The binder covers a stretch of beta strands on a YaeQ family protein from Motiliproteus. On this surface, tyrosines and a methionine offer places to pack, interspersed with polar and acidic side chains. All structures and effects on binding described here come from computation rather than experiment.

Target sequence: MARGSRIFKLKLYLSDMDRHCYEQLDLTLAQHPSESEQRLLTRLLAFGLEYEPGLAFGGGVSSTDEAPIWLRNDFDEVQHWIEIGQPDLERLAKLHKRHPRLSLYAYGANAHRWWHQHQASLSALPKLRFYQLDNTVIETLSEGLRSGAEVQLNRQDDLLYLSVADKQAEMPLTRLLPEA

Starting minibinder, 63 residues: SRRRRVFERFLEYALEAFVEEGDPEEALKILKHSYLFRGFSPEHKEVARRLIEALEEYMRRKR

Folding the sequences together gives this model.
Amino acid sequence: MARGSRIFKLKLYLSDMDRHCYEQLDLTLAQHPSESEQRLLTRLLAFGLEYEPGLAFGGGVSSTDEAPIWLRNDFDEVQHWIEIGQPDLERLAKLHKRHPRLSLYAYGANAHRWWHQHQASLSALPKLRFYQLDNTVIETLSEGLRSGAEVQLNRQDDLLYLSVADKQAEMPLTRLLPEA
Amino acid sequence: SRRRRVFERFLEYALEAFVEEGDPEEALKILKHSYLFRGFSPEHKEVARRLIEALEEYMRRKR
Repeated sequence: MARGSRIFKLKLYLSDMDRHCYEQLDLTLAQHPSESEQRLLTRLLAFGLEYEPGLAFGGGVSSTDEAPIWLRNDFDEVQHWIEIGQPDLERLAKLHKRHPRLSLYAYGANAHRWWHQHQASLSALPKLRFYQLDNTVIETLSEGLRSGAEVQLNRQDDLLYLSVADKQAEMPLTRLLPEA
Repeated sequence: SRRRRVFERFLEYALEAFVEEGDPEEALKILKHSYLFRGFSPEHKEVARRLIEALEEYMRRKR
């Protein structure tokens, strides 16, 4: 297990008008040395987009037994597993079979190609909710990411209006699965 | 014009909470989030501020 994780203490102003969810959340995120700022920001945004009371960050990048983000009930039973990036498809299918809700937030320059390469396999997972975040927006906003940053996430009609410190951007929330 | 649409949606949602749902605390929460939103003009923030003050006064009178 790598040492020297960087700690980010962030305030998230969440205004998800599509879900009537309005929160001011004080969050602590640990960034594993192998985790990029782009992945860290994607975890933060997915947390906000899926927020409900009890949602938590799980283990770091290298933990296979904990979700990046998950919801568990009072008996420690996983109710929602939220995965980040382009995971191994065999692992994703296993998670899909085991848990009642599974969401995936893909990011990065190769996310579009990854989707096309694996579209049949991903589409065969009927419970999967798969979102793809705009790489340019993630790259731009991650430049403002630092401990103490204020982050704003506003969702209206599946359009995201975002800020990280002094950086601002807009993007659609693109849901690739299930198909419309 | 897109920023104006975003501001109008905050107002619509706050009005819905206040009028349709009878929930002035939720309406106030929505308005305060609109005031904190970085993308709005000073004119939009002033509208939000005035609405926040009016709603806070309404709620004080209702106790």

At the start, the binder's first helix lies against target M17, Q156 and Y161, and its arginines pair with target D157 and E170. Its second helix meets target Y13, S15, Y22 and Q152, among others.

Q: Could R9K+I30V boost the binder's affinity for the target?

A: No, it is predicted to reduce binding. In the first helix, binder R9 rests on target Q156 and forms a salt bridge with D157; in the second, binder I30 rests on target Y22. Both replacements are shorter and may reach these partners less well, but the variant cannot be placed reliably, so its contacts are unknown. The starting design is kept.

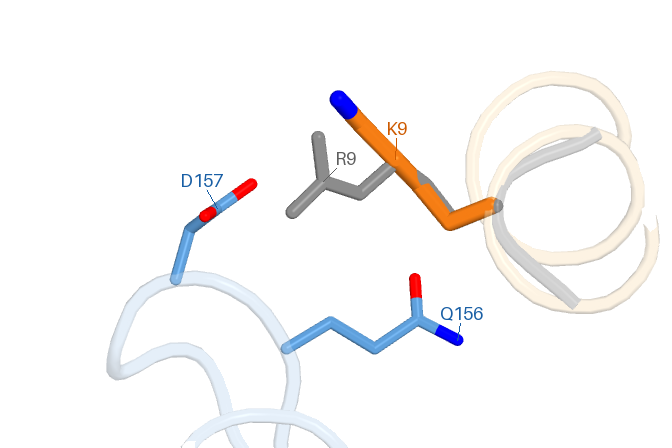
R9K laid onto the earlier design's pose near target Q156 and D157, with the old side chain gray, the new one orange and target residues blue. In every panel, a dashed line is a polar contact in that particular model; the text counts only contacts that most of the models share.

Q: Is the Y13D+L36M variant a stronger or weaker binder than the best design so far?

A: Much stronger, by prediction. Binder Y13 lay against target M17 and H20, whereas the small aspartate touches target Y22 and hydrogen-bonds to it. Binder M36 preserves leucine's packing against target Y13 and its backbone hydrogen bond to target Q152. Elsewhere, binder R9 gains target M17, and binder F10 trades target N154 for Y22. A carboxylate suits a tyrosine hydroxyl, which may explain the gain, though neither mutation is tested alone. Both are carried forward.

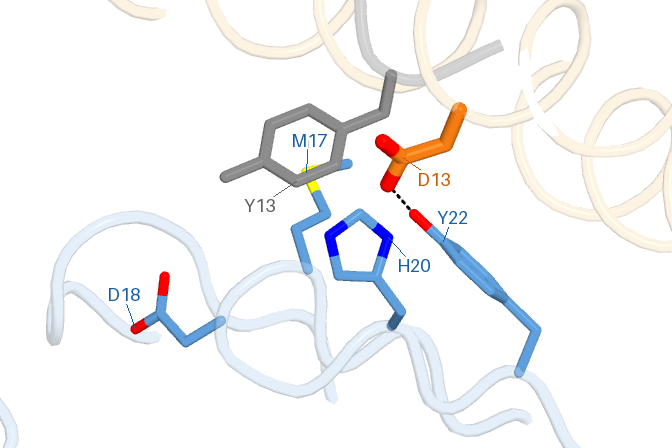
Y13D with target M17, D18, H20 and Y22.

Q: Does the binder bind worse after R5I+R38I than the best design so far?

A: Yes, it is expected to bind worse. Binder position 5 loses its backbone hydrogen bond to target Q156. Binder R38 bonded to the backbone of target A165; isoleucine instead lies against target S163 and Q168 and bonds through its own backbone to Q152. Binder R2 also loses its salt bridge to target E170, while gaining Y161. The lost polar contacts may outweigh the new ones, and the pair is dropped.

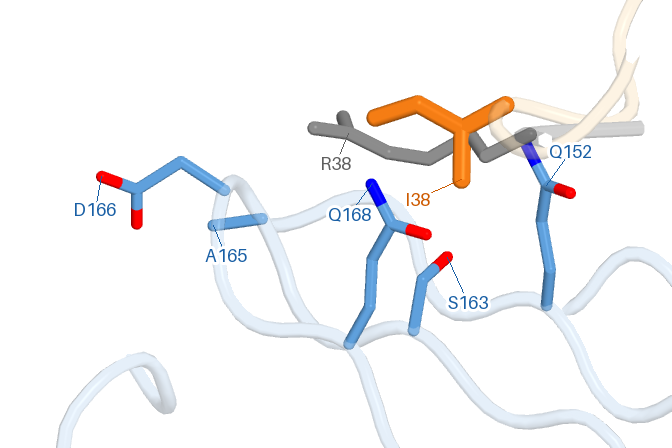
R38I with target Q152, S163, A165 and Q168.

Q: True or false: with I30T+R38Y, the binder no longer binds as well as the best design so far.

A: True, its predicted binding is far weaker. Threonine puts a polar group where binder I30 meets target Y22, and tyrosine replaces the arginine that bonded to the backbone of target A165. Either could be costly, but the modelled complex is too uncertain to tell. Neither is kept.

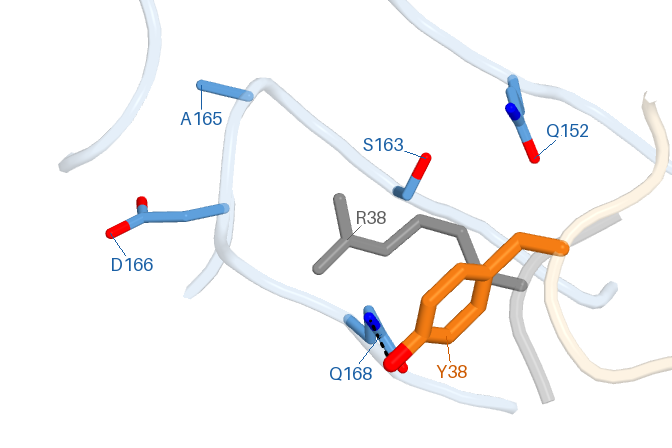
R38Y with target Q152, S163, A165 and Q168.

Q: Does E26R+K29E make this a weaker binder?

A: Yes, far weaker in the model. Binder K29, in the second helix, lay along target Y22 and bonded to its backbone. Glutamate loses those contacts and brings a negative charge close to target E23, so repulsion is a plausible cause. Binder R26 gains a hydrogen bond to the backbone of target H20, apparently too little to compensate. Both mutations are discarded.

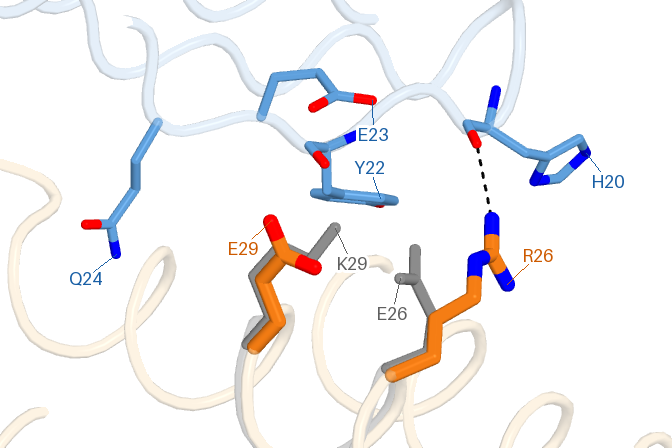
E26R+K29E with target H20, Y22, E23 and Q24.

Q: Could V6I+E26Q strengthen the binder's hold on the target?

A: No, it is expected to weaken it. Binder I6 sits against target Y161 as valine did, and binder Q26, like the glutamate before it, only grazes target Y22. Binder R2 and R38 even gain contacts, so the contacts do not explain the decline. The pair is set aside.

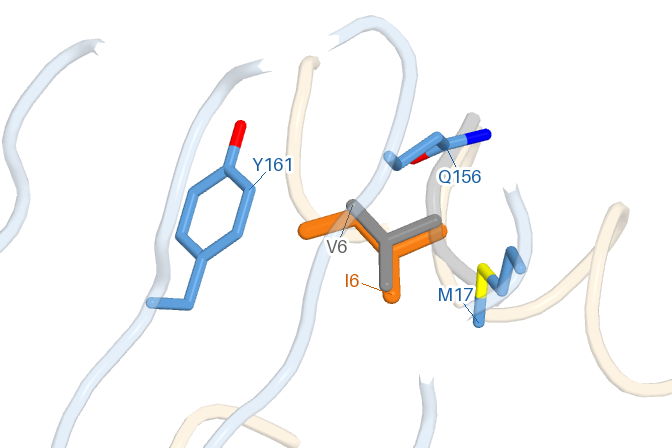
V6I with target M17, Q156 and Y161.

Q: Is the F10Y variant a stronger or weaker binder than the best design so far?

A: Weaker, as computed. Binder F10, in the first helix, nestles among target S15, M17 and Y22. Tyrosine keeps that packing and adds hydrogen bonds to target S15 and N154. A hydroxyl must shed water to enter an interface, and the new bonds may not repay that cost. Phenylalanine stays.

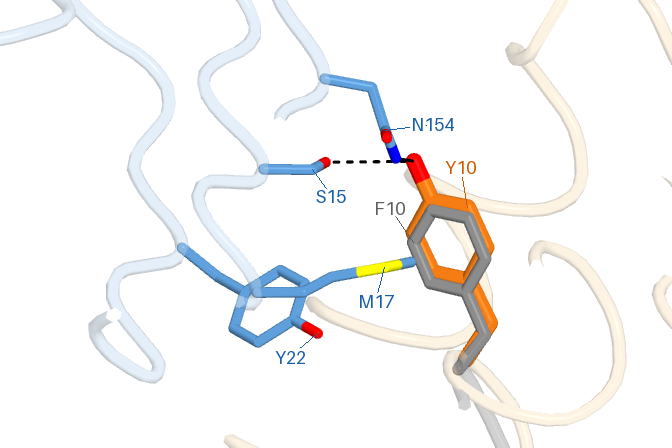
F10Y with target S15, M17, Y22 and N154.

Q: Is the binder worse after F40K than the best design so far?

A: No, it is predicted to bind better. Binder position 40 lies in a loop, where neither side chain makes lasting contact with the target. Binder H33 does gain a hydrogen bond to target Q24. The benefit is presumably indirect, perhaps because lysine suits a loop in water better than phenylalanine does. F40K is carried forward.

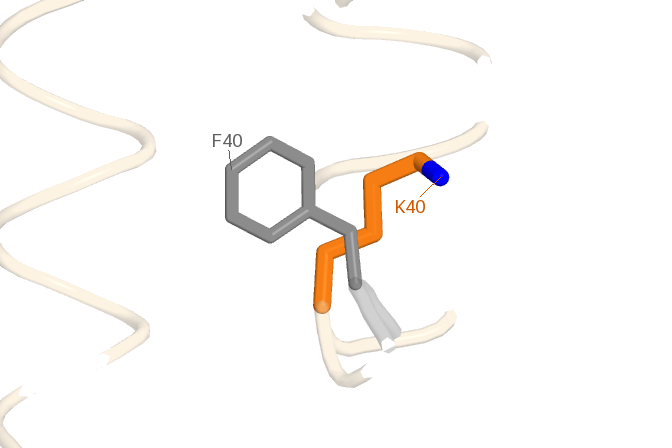
F40K, with no target residue close enough to be drawn.

Q: True or false: with F10Y added on top of F40K, the binder no longer binds as well as the best design so far.

A: True, modelled binding falls sharply. Tyrosine again bonds to target S15 and N154, but now binder H33 loses its packing against target Y13 and L14 and its bond to Q24. Both binder residues contact target S15, so the hydroxyl may disturb a shared network. F10 is retained.

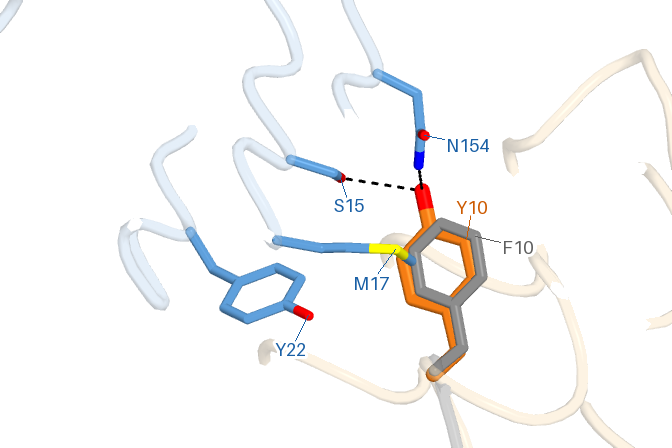
F10Y in the design carrying K40, with target S15, M17, Y22 and N154.

Q: Does K29R weaken binding to the target?

A: Yes, the prediction is weaker binding. Binder K29 lies against target Y22 and Q24 and bonds to the backbone of Y22. Arginine keeps only the packing against Y22, and binder H33 loses its bond to target Q24. With the charge unchanged, lysine's slimmer tip seems to fit better here, and it stays.

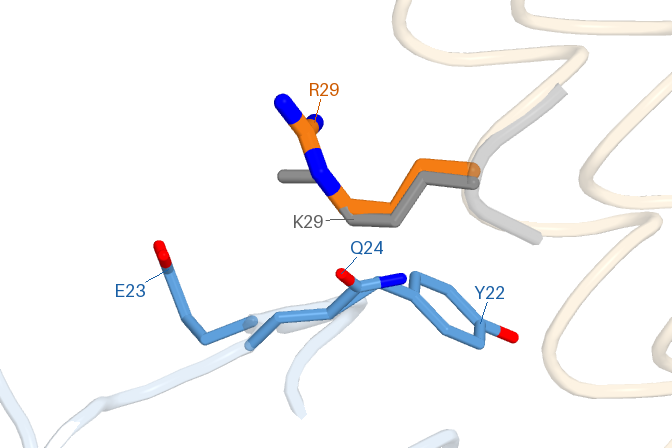
K29R with target Y22, E23 and Q24.

Q: Could R3K+F10H raise the binder's affinity?

A: No, computed affinity drops a long way. Binder K3 keeps arginine's contact with target Y161 and its salt bridge to E170. Binder H10 still meets target M17 and Y22 but loses S15, and the bond from binder H33 to target Q24 disappears. The smaller, more polar ring is the likelier cause, although it is not tested alone. Neither mutation is adopted.

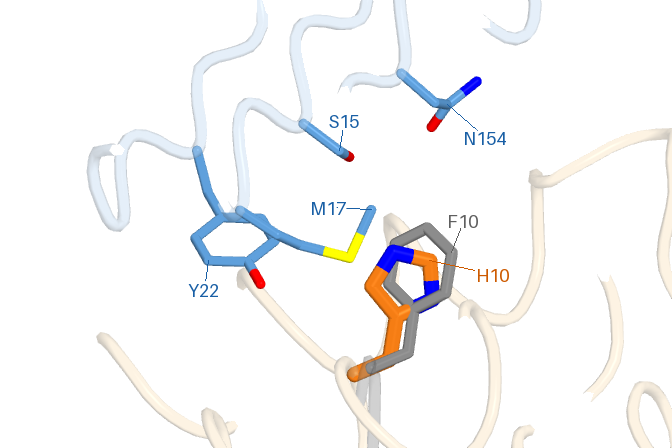
F10H with target S15, M17, Y22 and N154.

Q: Is the H33N+R38V variant stronger or weaker than the best design so far?

A: It is predicted to be stronger. In the second helix, binder N33 keeps histidine's hydrogen bonds to target S15, Q24 and the backbone of L14, and adds one to the backbone of E23. Binder K29 gains a salt bridge with target E23, while binder V38 gives up arginine's bond to target A165 and has no lasting partner. The compact amide, both donor and acceptor, may suit these strands, but its share of the gain cannot be separated from valine's. Both are carried forward.

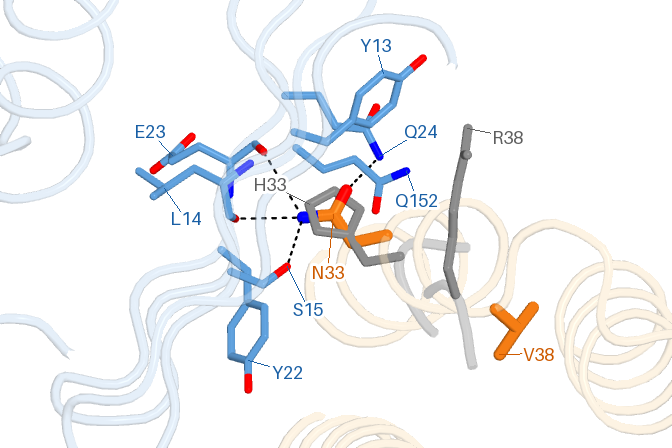
H33N+R38V with target Y13, L14, S15, E23, Q24 and Q152.

Q: Does the binder fare worse after K29R+H44L than the best design so far?

A: No, predicted binding is about the same. Binder R29 only brushes target Y22, E23 and Q24, losing lysine's hydrogen bond and salt bridge. Binder position 44, in the third helix, has no regular target contact either way. New packing by binder R2 and R9, or an indirect effect of leucine, may offset the loss. The pair is not carried forward.

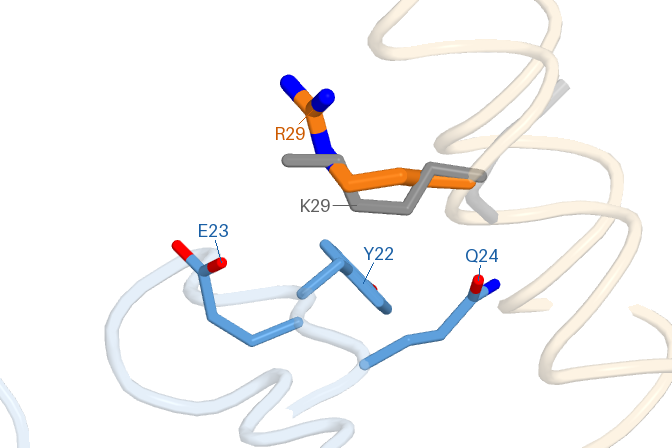
K29R in the design carrying N33, with target Y22, E23 and Q24.

Q: True or false: with R9M+M36Y, the binder no longer holds the target as well as the best design so far.

A: True, it is expected to bind far less well. Binder M9 touches target M17 and Q156 but lacks arginine's hydrogen bond to the M17 backbone. Binder Y36 keeps methionine's contacts and adds a hydrogen bond to target Y13. Binder R2 exchanges its salt bridge with target E170 for a bond to Y161. The lost arginine interactions or the bulkier ring could be responsible, and both mutations are dropped.

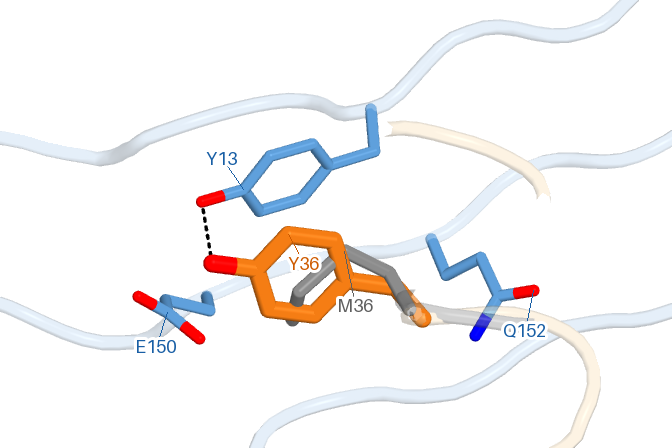
M36Y with target Y13, E150 and Q152.

Q: Does R9L+M36Q make this a weaker binder?

A: Yes, much weaker by computation. Leucine's side chain cannot donate the bond that binder R9 makes to the backbone of target M17, and glutamine is more polar than the methionine lying against target Y13. These are chemical inferences, since no dependable binding arrangement emerges. The best design so far stands.

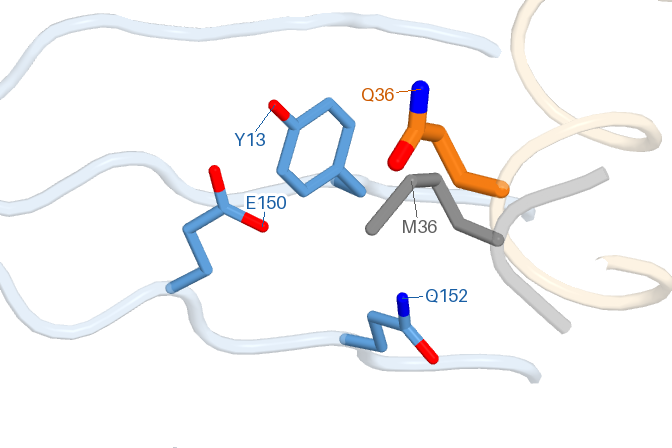
M36Q with target Y13, E150 and Q152.

Q: Could R2A+R9M improve affinity for the target?

A: No, it greatly reduces predicted binding. Binder R2 rests on target L159 and pairs with E170, while binder R9 bonds to the backbone of target M17. Removing both charges may loosen the first helix's hold, though the variant's placement is too doubtful to read contacts from. Both arginines stay.

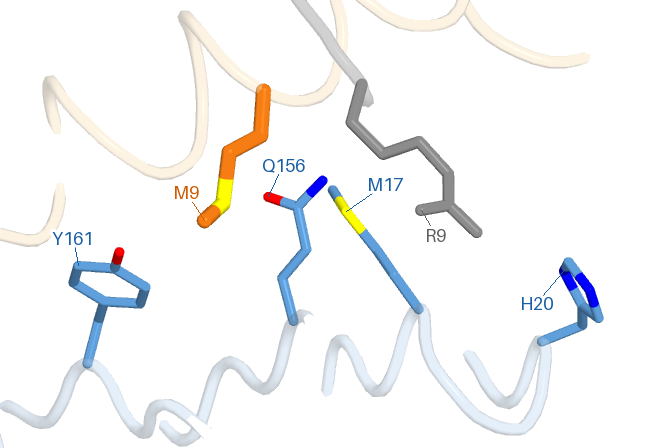
R9M with target M17, H20, Q156 and Y161.

Q: Is the V6S+M36T variant a stronger or weaker binder than the best design so far?

A: Far weaker, according to the model. Binder V6 fits among target M17, Q156 and Y161, and serine trades that packing for a hydrogen bond to Q156. Binder T36 keeps methionine's partners, binder N33 loses target Y13, and binder D13 gains a bond to target H20. Reduced nonpolar contact plausibly outweighs the new bonds, with either mutation possibly contributing. Neither is kept.

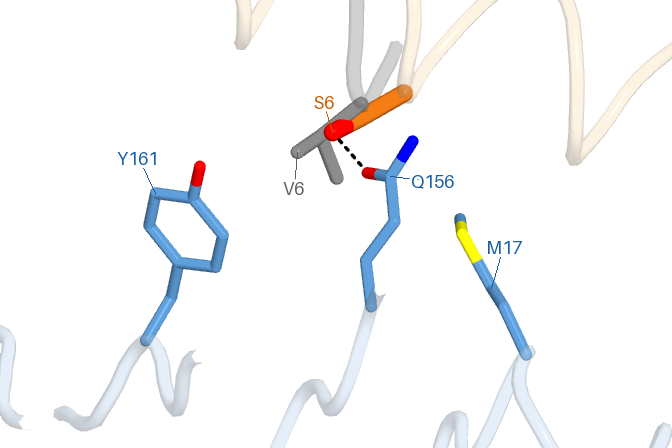
V6S with target M17, Q156 and Y161.

The best design overall carries Y13D+H33N+L36M+R38V+F40K. It is predicted to bind far better than the start, and its interface is modelled with confidence.

Final sequence: SRRRRVFERFLEDALEAFVEEGDPEEALKILKNSYMFVGKSPEHKEVARRLIEALEEYMRRKR

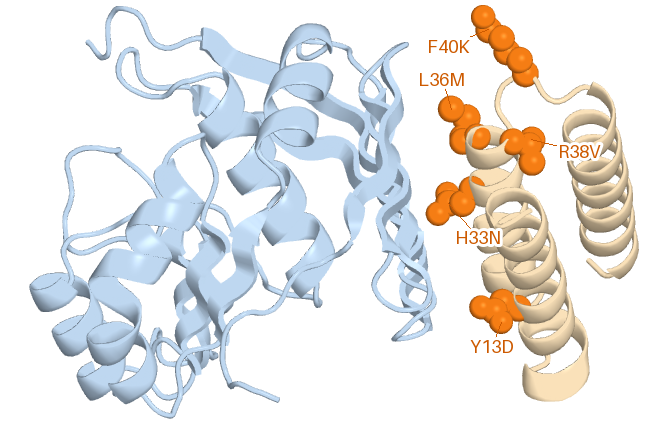
The final complex, with the target pale blue, the binder pale orange and side chains that differ from the start as orange spheres.

On the binder's first helix, the predictions favor nonpolar packing flanked by charged side chains. Binder V6 sits against target M17 and Y161, and binder F10 against target S15, M17 and Y22. Around them, binder R2 and R3 pair with target E170, binder R9 bonds to the backbone of target M17, and binder D13 bonds to target Y22.

On the second helix, they favor lysine at 29 beside target E23, and a compact hydrogen-bonding asparagine at 33. Nonpolar binder I30, M36 and F37 cover target Y22, Y13 and Y161 respectively, although F37 is never varied. Binder position 38 need not touch the target, and lysine does better than phenylalanine at loop position 40.

Single mutations argue against tyrosine at binder position 10 and, less consistently once paired results are included, arginine at 29. Paired mutations, where blame is less certain, argue against a negative charge at 29, histidine at 10, replacing R9, and small polar side chains at 6, 30 or 36. An added hydrogen bond is no guarantee of better predicted binding on this surface, especially where a nonpolar side chain already fits.